# Designing a minibinder for a CreA family protein

The target is a CreA family protein from Pseudomonadota: MKRLQIFLVTLGLSILLAGCSDNEVGEVSLGVFTTKDIKLDMLQDPIVTGVSCHIAHVKADLDFADPSDMSIACRQTGPITLAMISAIDKSKDGEIVFKTSKSIFFKSLKVRRIYDSENKTLIYVSYSTKEVQGSHKHSLSTVPLWGNPVWSQVDQLDKQG

The starting binder is a helical design of 63 residues: SYEETLRIGTILINRLRRAVRDGDRERAARVYRRITPLLRFVAEEDKEKYIRVMEELARRLGN

The predicted pose of the binder on its target:
Amino acid sequence: MKRLQIFLVTLGLSILLAGCSDNEVGEVSLGVFTTKDIKLDMLQDPIVTGVSCHIAHVKADLDFADPSDMSIACRQTGPITLAMISAIDKSKDGEIVFKTSKSIFFKSLKVRRIYDSENKTLIYVSYSTKEVQGSHKHSLSTVPLWGNPVWSQVDQLDKQG
Amino acid sequence: SYEETLRIGTILINRLRRAVRDGDRERAARVYRRITPLLRFVAEEDKEKYIRVMEELARRLGN
Repeated sequence: MKRLQIFLVTLGLSILLAGCSDNEVGEVSLGVFTTKDIKLDMLQDPIVTGVSCHIAHVKADLDFADPSDMSIACRQTGPITLAMISAIDKSKDGEIVFKTSKSIFFKSLKVRRIYDSENKTLIYVSYSTKEVQGSHKHSLSTVPLWGNPVWSQVDQLDKQG
Repeated sequence: SYEETLRIGTILINRLRRAVRDGDRERAARVYRRITPLLRFVAEEDKEKYIRVMEELARRLGN
């Protein structure tokens, strides 16, 4: 009777402990007897603010196990302007637009934006800097400029550069 | 918007400051090339502020 209600309240409190990071927008609980959850974070590109990305990754209270795969999905959520595209790093290496800075155990997760000028497309690569079994976990998402006024305008940047 | 342009400019100026502090001439040059075309979207009164900071940072990098 009362013991079942106490258990249900305790379970509810465990769900609420999925609380607060600056970027967290959700989580998937993997069980009441594990410390591992799938965290869903949102980031907005700090230069191309018309792009938002969601990242799924496994978070554990203790960083002793190989982290699970990560995944990223990026979408246009607002205007993408010529000023924004003119300001991004266009080298083949691109630039980091997100890194986890809140835990030393998860500093290995980064998101890099690479601009594919031939296809007028923004590429977002989430990746780990930790090698696991001879590889580095990674995922990508793309946001083409097609369908925006900027699609026609970016050719002008070469003439002014 | 204009506020977005100034926010982007602040980001790039701070990246330039870090490249100059680190003595990384190649990284600094890449950031200079990114700031320069952005100035076409900046009002004249604000352009002077950017130019002054960029010139000061260039002097530090050359010395």

The site on the target includes loop residues P46, I47 and T49, a helical stretch from L82 to A87, and the following loop from I88 to D93. E95 on a strand and Q160 on another helix complete it.

Every structure and binding effect here is computed, not measured. Each mutant is compared with the baseline, the best design so far. The first baseline is the starting binder, which has no reliable predicted placement on the target.

## F41->E + A43->R

Does F41->E + A43->R help or hurt? It is predicted to help. The binder gains an acid on helix 2 and a base in the adjoining loop. Neither keeps a consistent contact with the target, so the contacts do not explain the gain. Both changes enter the baseline.

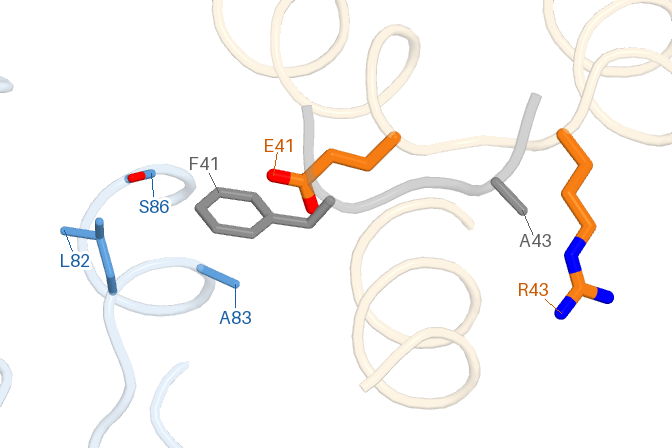
F41->E + A43->R near target L82, A83 and S86, with old side chains gray, new ones orange and target residues blue. The close-ups each come from a single predicted structure, whose polar contacts are dashed; the description keeps to bonds found in a majority of the models.

## L16->M + P37->N

Does L16->M + P37->N cost us anything in binding? No, predicted binding improves. Position 16 on helix 1 has no lasting target contact with either side chain. On helix 2, N37 rests against target S86, which P37 did not, and removing a proline may make that helix more regular.

Helix 1 also changes partners. Binder E4 moves its hydrogen bond from target T81 to T49, T5 and L12 meet target A83 and A87, and I11 loses its packing on target P46 and I47. Both changes carry forward, their contributions unresolved.

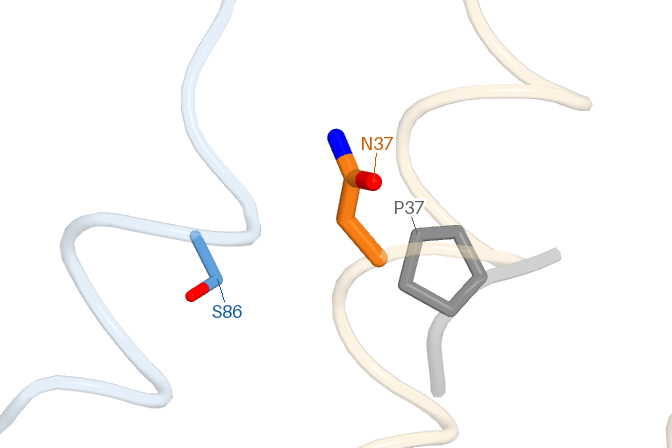
P37->N beside target S86.

## R34->V + L38->G

Would R34->V + L38->G make the binder better? Probably not; it looks far worse, with no reliable placement. In the baseline, R34 on helix 2 hydrogen-bonds to the backbone of target A87, lies against I88 and D89, and forms a salt bridge with E95. Binder L38, a turn along, covers target A83. Valine cannot make those polar bonds and glycine has no side chain to pack, so either loss could be responsible.

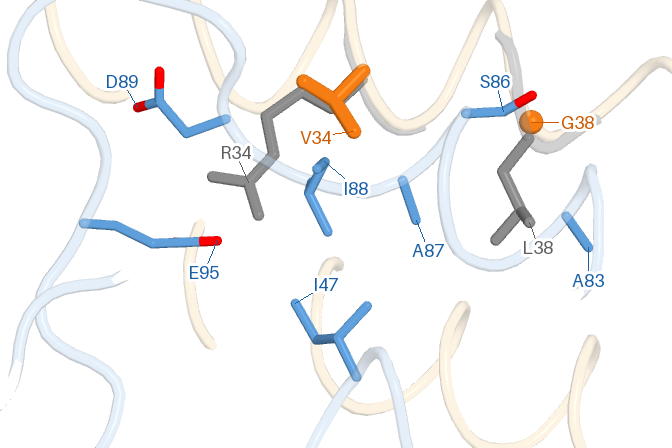
R34->V + L38->G laid onto the baseline pose, with target I47, A83, S86 to D89 and E95.

## E4->W + L38->F

Does E4->W + L38->F help or hurt? It hurts badly in the prediction, leaving the binding position uncertain. Binder E4, early in helix 1, hydrogen-bonds to target T49 and touches M84, while L38 sits on target A83. Tryptophan probably forfeits that bond, and either ring might crowd the interface.

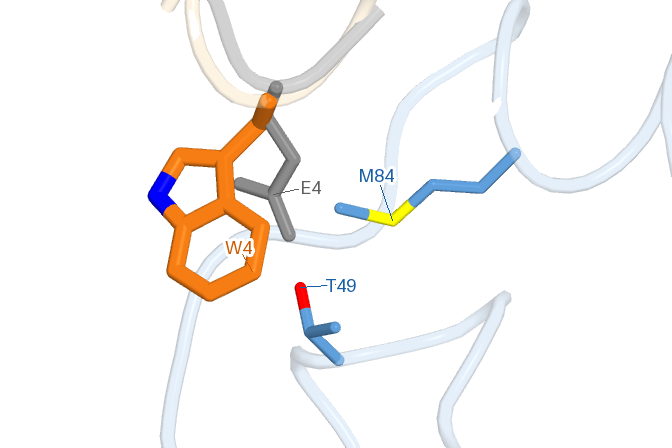
E4->W laid onto the baseline pose, with target T49 and M84.

## R34->F

Does R34->F cost us anything in binding? Yes, the predicted loss is large, and the binder has no dependable pose. This single change shows that position 34 matters in itself. A phenyl ring cannot replace arginine's bonds to the target's A87 backbone and E95, which suggests that greasy bulk is a poor substitute here.

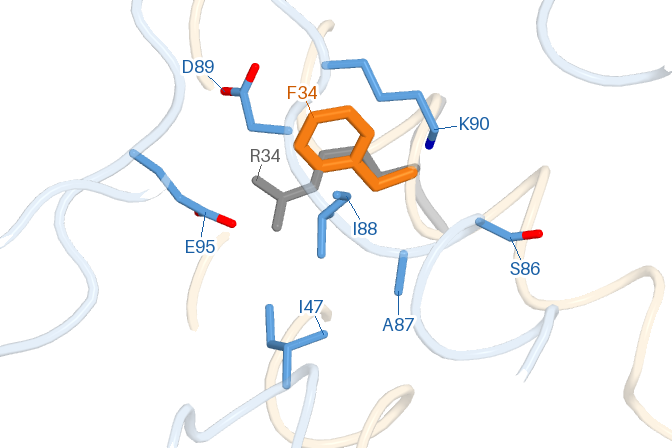
R34->F laid onto the baseline pose, with target I47, S86 to K90 and E95.

## E4->Q

Would E4->Q make the binder better? Probably not; it looks worse. Q4 keeps the hydrogen bond to target T49 but loses glutamate's packing on M84, and binder R40 loses its bond to target Q160. A charged carboxylate is generally a stronger acceptor than an amide, and it favors the start of a helix. Either property could explain the preference.

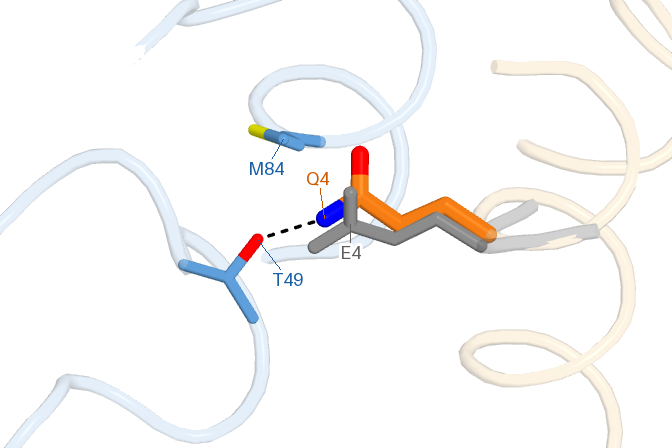
E4->Q beside target T49 and M84.

## N37->H

Does N37->H help or hurt? It is expected to hurt. H37 makes a hydrogen bond to target S86, where N37 only packed, but helix 1 rearranges. Binder E4 trades target T49 for T81, I8 replaces T5 against target A83, and L12 leaves target A87. The new bond apparently does not pay for the altered fit.

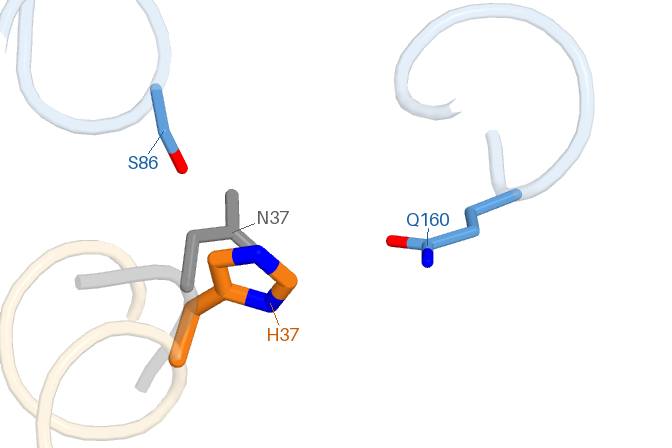
N37->H with target S86 and Q160.

## N37->S + K47->E

Does N37->S + K47->E cost us anything in binding? Yes, predicted binding falls sharply and the placement becomes unreliable. Serine may be too short to preserve N37's contact with target S86. Binder K47 on helix 3 has no consistent target contact, although reversing its charge could affect the binder's fold or its attraction to the target.

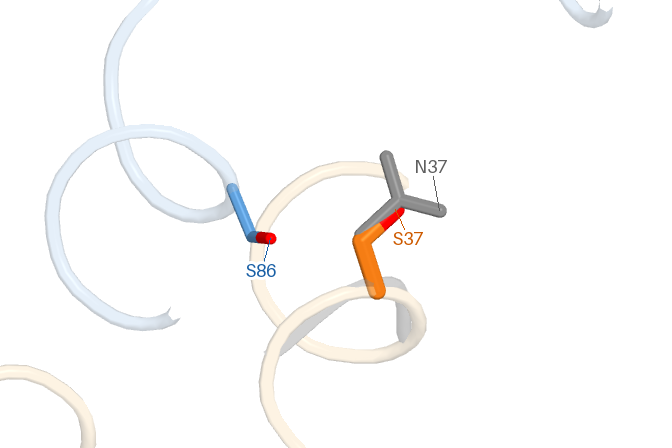
N37->S laid onto the baseline pose, with target S86.

## E41->F

Would E41->F make the binder better? Probably, yes, and by a wide margin. In the current baseline, binder E41 lies against target L82 and A83. Phenylalanine keeps both contacts and reaches S86, although binder T5 loses A83. A broad nonpolar ring likely suits this leucine and alanine surface better than a charge does.

F41 joins the baseline, restoring the starting residue. Its earlier removal was part of a favorable pair, so that gain may have come from A43->R, or the preference may depend on the other changes made since.

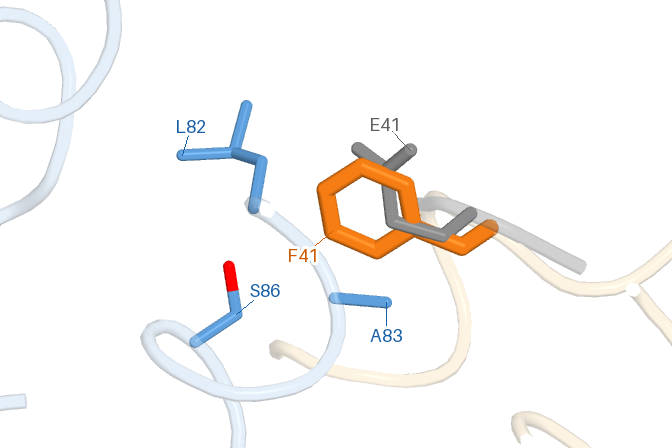
E41->F against target L82, A83 and S86.

## I11->N + R34->L

Does I11->N + R34->L help or hurt? The prediction says it hurts a great deal. L34 packs against target A87, I88 and D89 but lacks arginine's backbone hydrogen bond and E95 salt bridge. On helix 1, I11 only grazes target P46, whereas N11 lies against I47, and binder R7 loses its bond to the P46 backbone. Both helices give up polar anchors, which packing seems unable to replace.

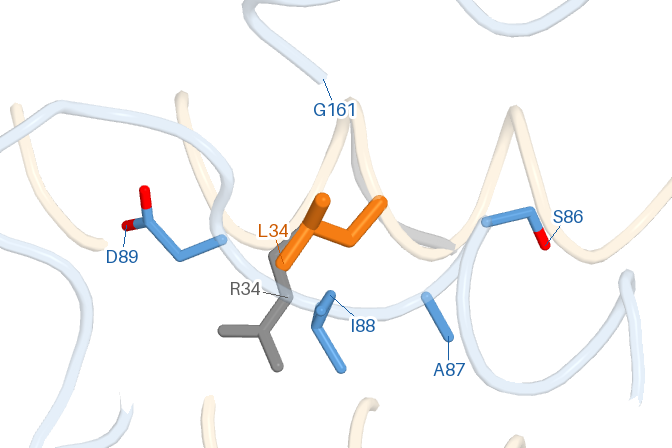
R34->L with the old binder laid onto the new pose, showing target S86 to D89 and G161.

## L12->Y + R34->E

Does L12->Y + R34->E cost us anything in binding? Yes, the modelled loss is severe, and no pose is trustworthy. Binder L12 just brushes target I47 and A87, and tyrosine may not fit there. E34 is polar, but it cannot donate a hydrogen bond to the target's A87 backbone and would bring negative charge near D89 and E95.

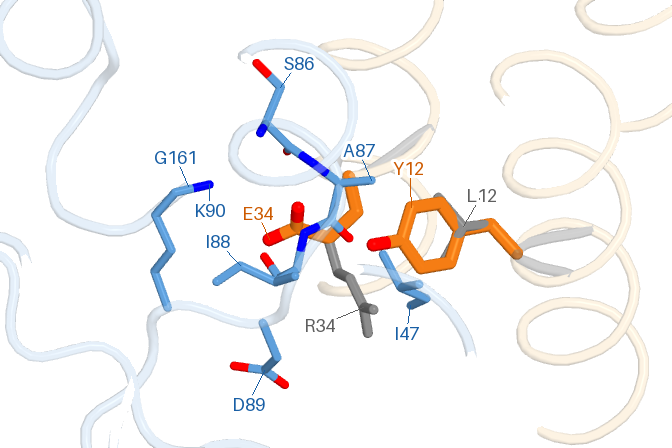
L12->Y + R34->E laid onto the baseline pose, with target I47, S86 to K90 and G161.

## R30->Y + R34->I

Would R30->Y + R34->I make the binder better? Probably not; it looks much worse. Binder R30 on helix 2 only skims target D89, whereas Y30 packs and hydrogen-bonds there and also bonds to the K90 and S91 backbone. Binder R27 adds a salt bridge to target D89.

However, I34 merely packs on target A87, losing arginine's bonds, and binder F41 slips off target S86. The added contacts at the loop apparently fail to compensate.

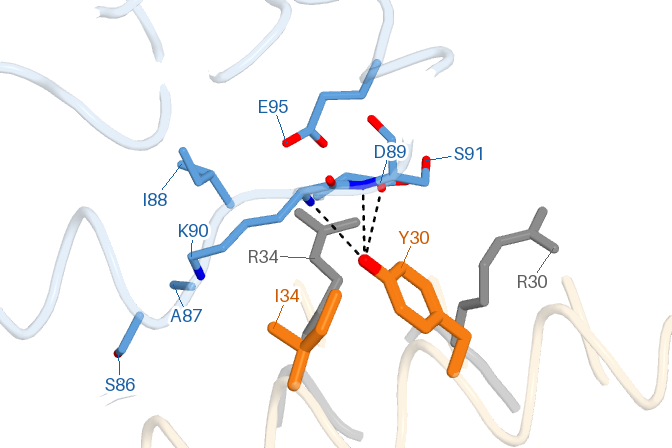
R30->Y + R34->I with target S86 to S91 and E95.

## R34->Q + I51->T

Does R34->Q + I51->T help or hurt? It helps, according to the prediction. Q34 keeps the bond to the target's A87 backbone and the packing on I88 and D89, and a hydrogen bond to E95 replaces the salt bridge. Both Q34 and binder L38 now pack on target A87.

Glutamine, like arginine, donates hydrogen bonds, which none of the other replacements at 34 can do. That may matter more than positive charge. Position 51 on helix 3 has no steady contact before or after, but an indirect contribution remains possible. Both changes enter the baseline.

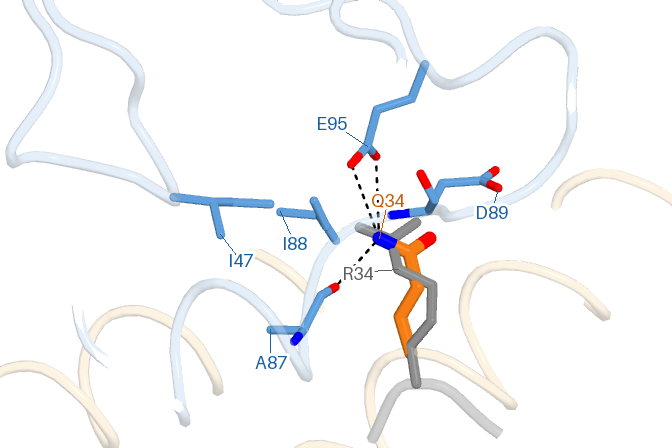
R34->Q with target I47, A87, I88, D89 and E95.

## R7->F

Does R7->F cost us anything in binding? Yes, predicted binding drops steeply. R7 on helix 1 hydrogen-bonds to the backbone of target P46, while F7 finds no lasting contact. Although proline's side chain is nonpolar, its carbonyl appears to be what this binder position needs to engage.

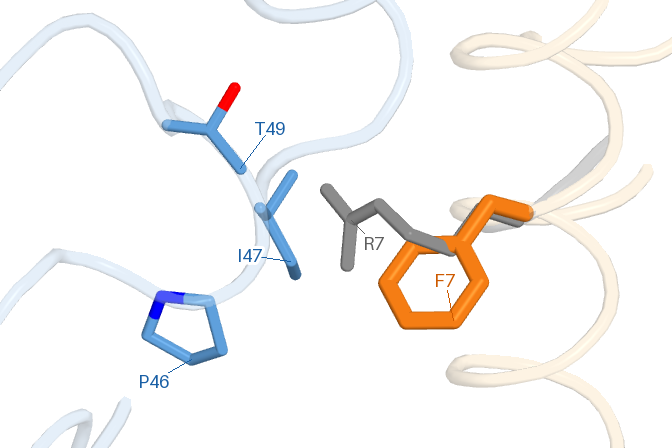
R7->F near target P46, I47 and T49.

## L12->M + R30->Y

Would L12->M + R30->Y make the binder better? Probably not; it looks far worse and has no convincing placement. In this baseline, R30 forms salt bridges with target D89 and D93, which neutral tyrosine cannot reproduce. That is a plausible cause, but methionine could also disturb the binder's fold or L12's light contact with target I47 and A87.

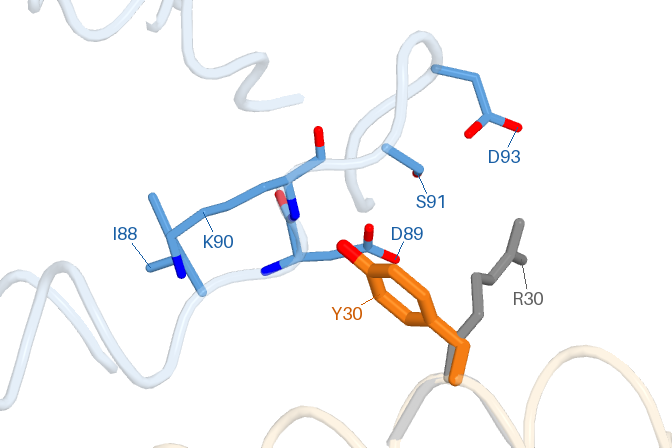
R30->Y laid onto the baseline pose, with target I88 to S91 and D93.

## L38->V + F41->L

Does L38->V + F41->L help or hurt? It is predicted to hurt substantially. V38 keeps target A87 but loses A83, and L41 keeps target L82 and A83 but loses S86. Binder T5 and I8 gain target A83 and R15 meets target I47, while E4 loses its bond to target T49 and I11 leaves target P46. The smaller side chains seem to cover the target helix less fully and let the binder shift.

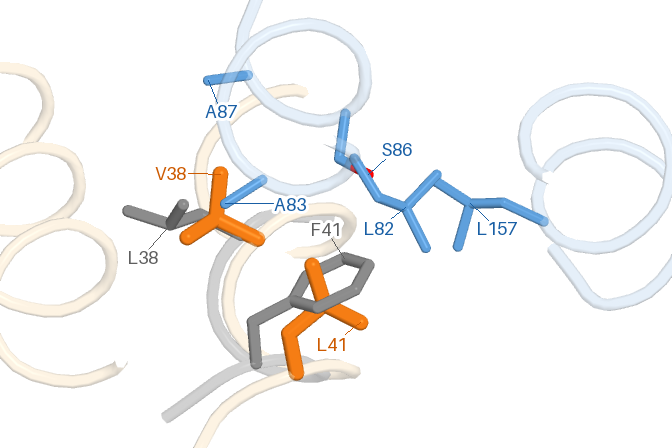
L38->V + F41->L with target L82, A83, S86, A87 and L157.

## What this target wants from a binder

The best design comes from the R34->Q + I51->T mutant: SYEETLRIGTILINRMRRAVRDGDRERAARVYRQITNLLRFVREEDKEKYTRVMEELARRLGN

It differs from the start by L16->M + R34->Q + P37->N + A43->R + I51->T. Its predicted binding is far better, and its interface is modelled with confidence.

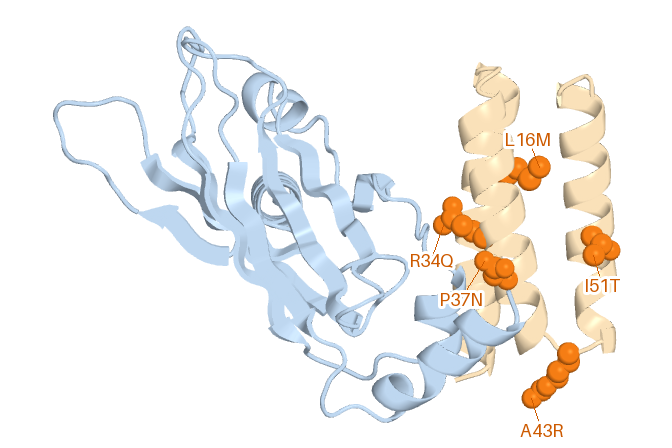
The final complex, with the target pale blue, the binder pale orange and side chains that differ from the start as orange spheres.

On binder helix 2, the predictions favor nonpolar cover for the target helix, with aromatic F41 over L82, A83 and S86, and L38 over A83 and A87. Position 34 appears to need a long hydrogen-bond donor, glutamine or arginine, for the target's A87 backbone and E95. Around these, binder R30 pairs with target D89 and D93, N37 bonds through its backbone to target S86, and R40 bonds to target Q160.

On helix 1, the predictions favor acidic E4 at target T49 and a donor, R7, at the target's P46 backbone. Binder I8 and I11 supply nonpolar contact with target I47, M84 and P46, and R15 pairs with target E95.

The predictions argue most directly against phenylalanine at binder positions 7 and 34, glutamine at 4, histidine at 37 and, in the later design, glutamate at 41. Paired changes also caution against other nonpolar or acidic residues at 34, resizing L38, shrinking F41, and replacing L12 or R30. Extra contacts alone do not assure better predicted binding, especially when they come at the expense of these anchors.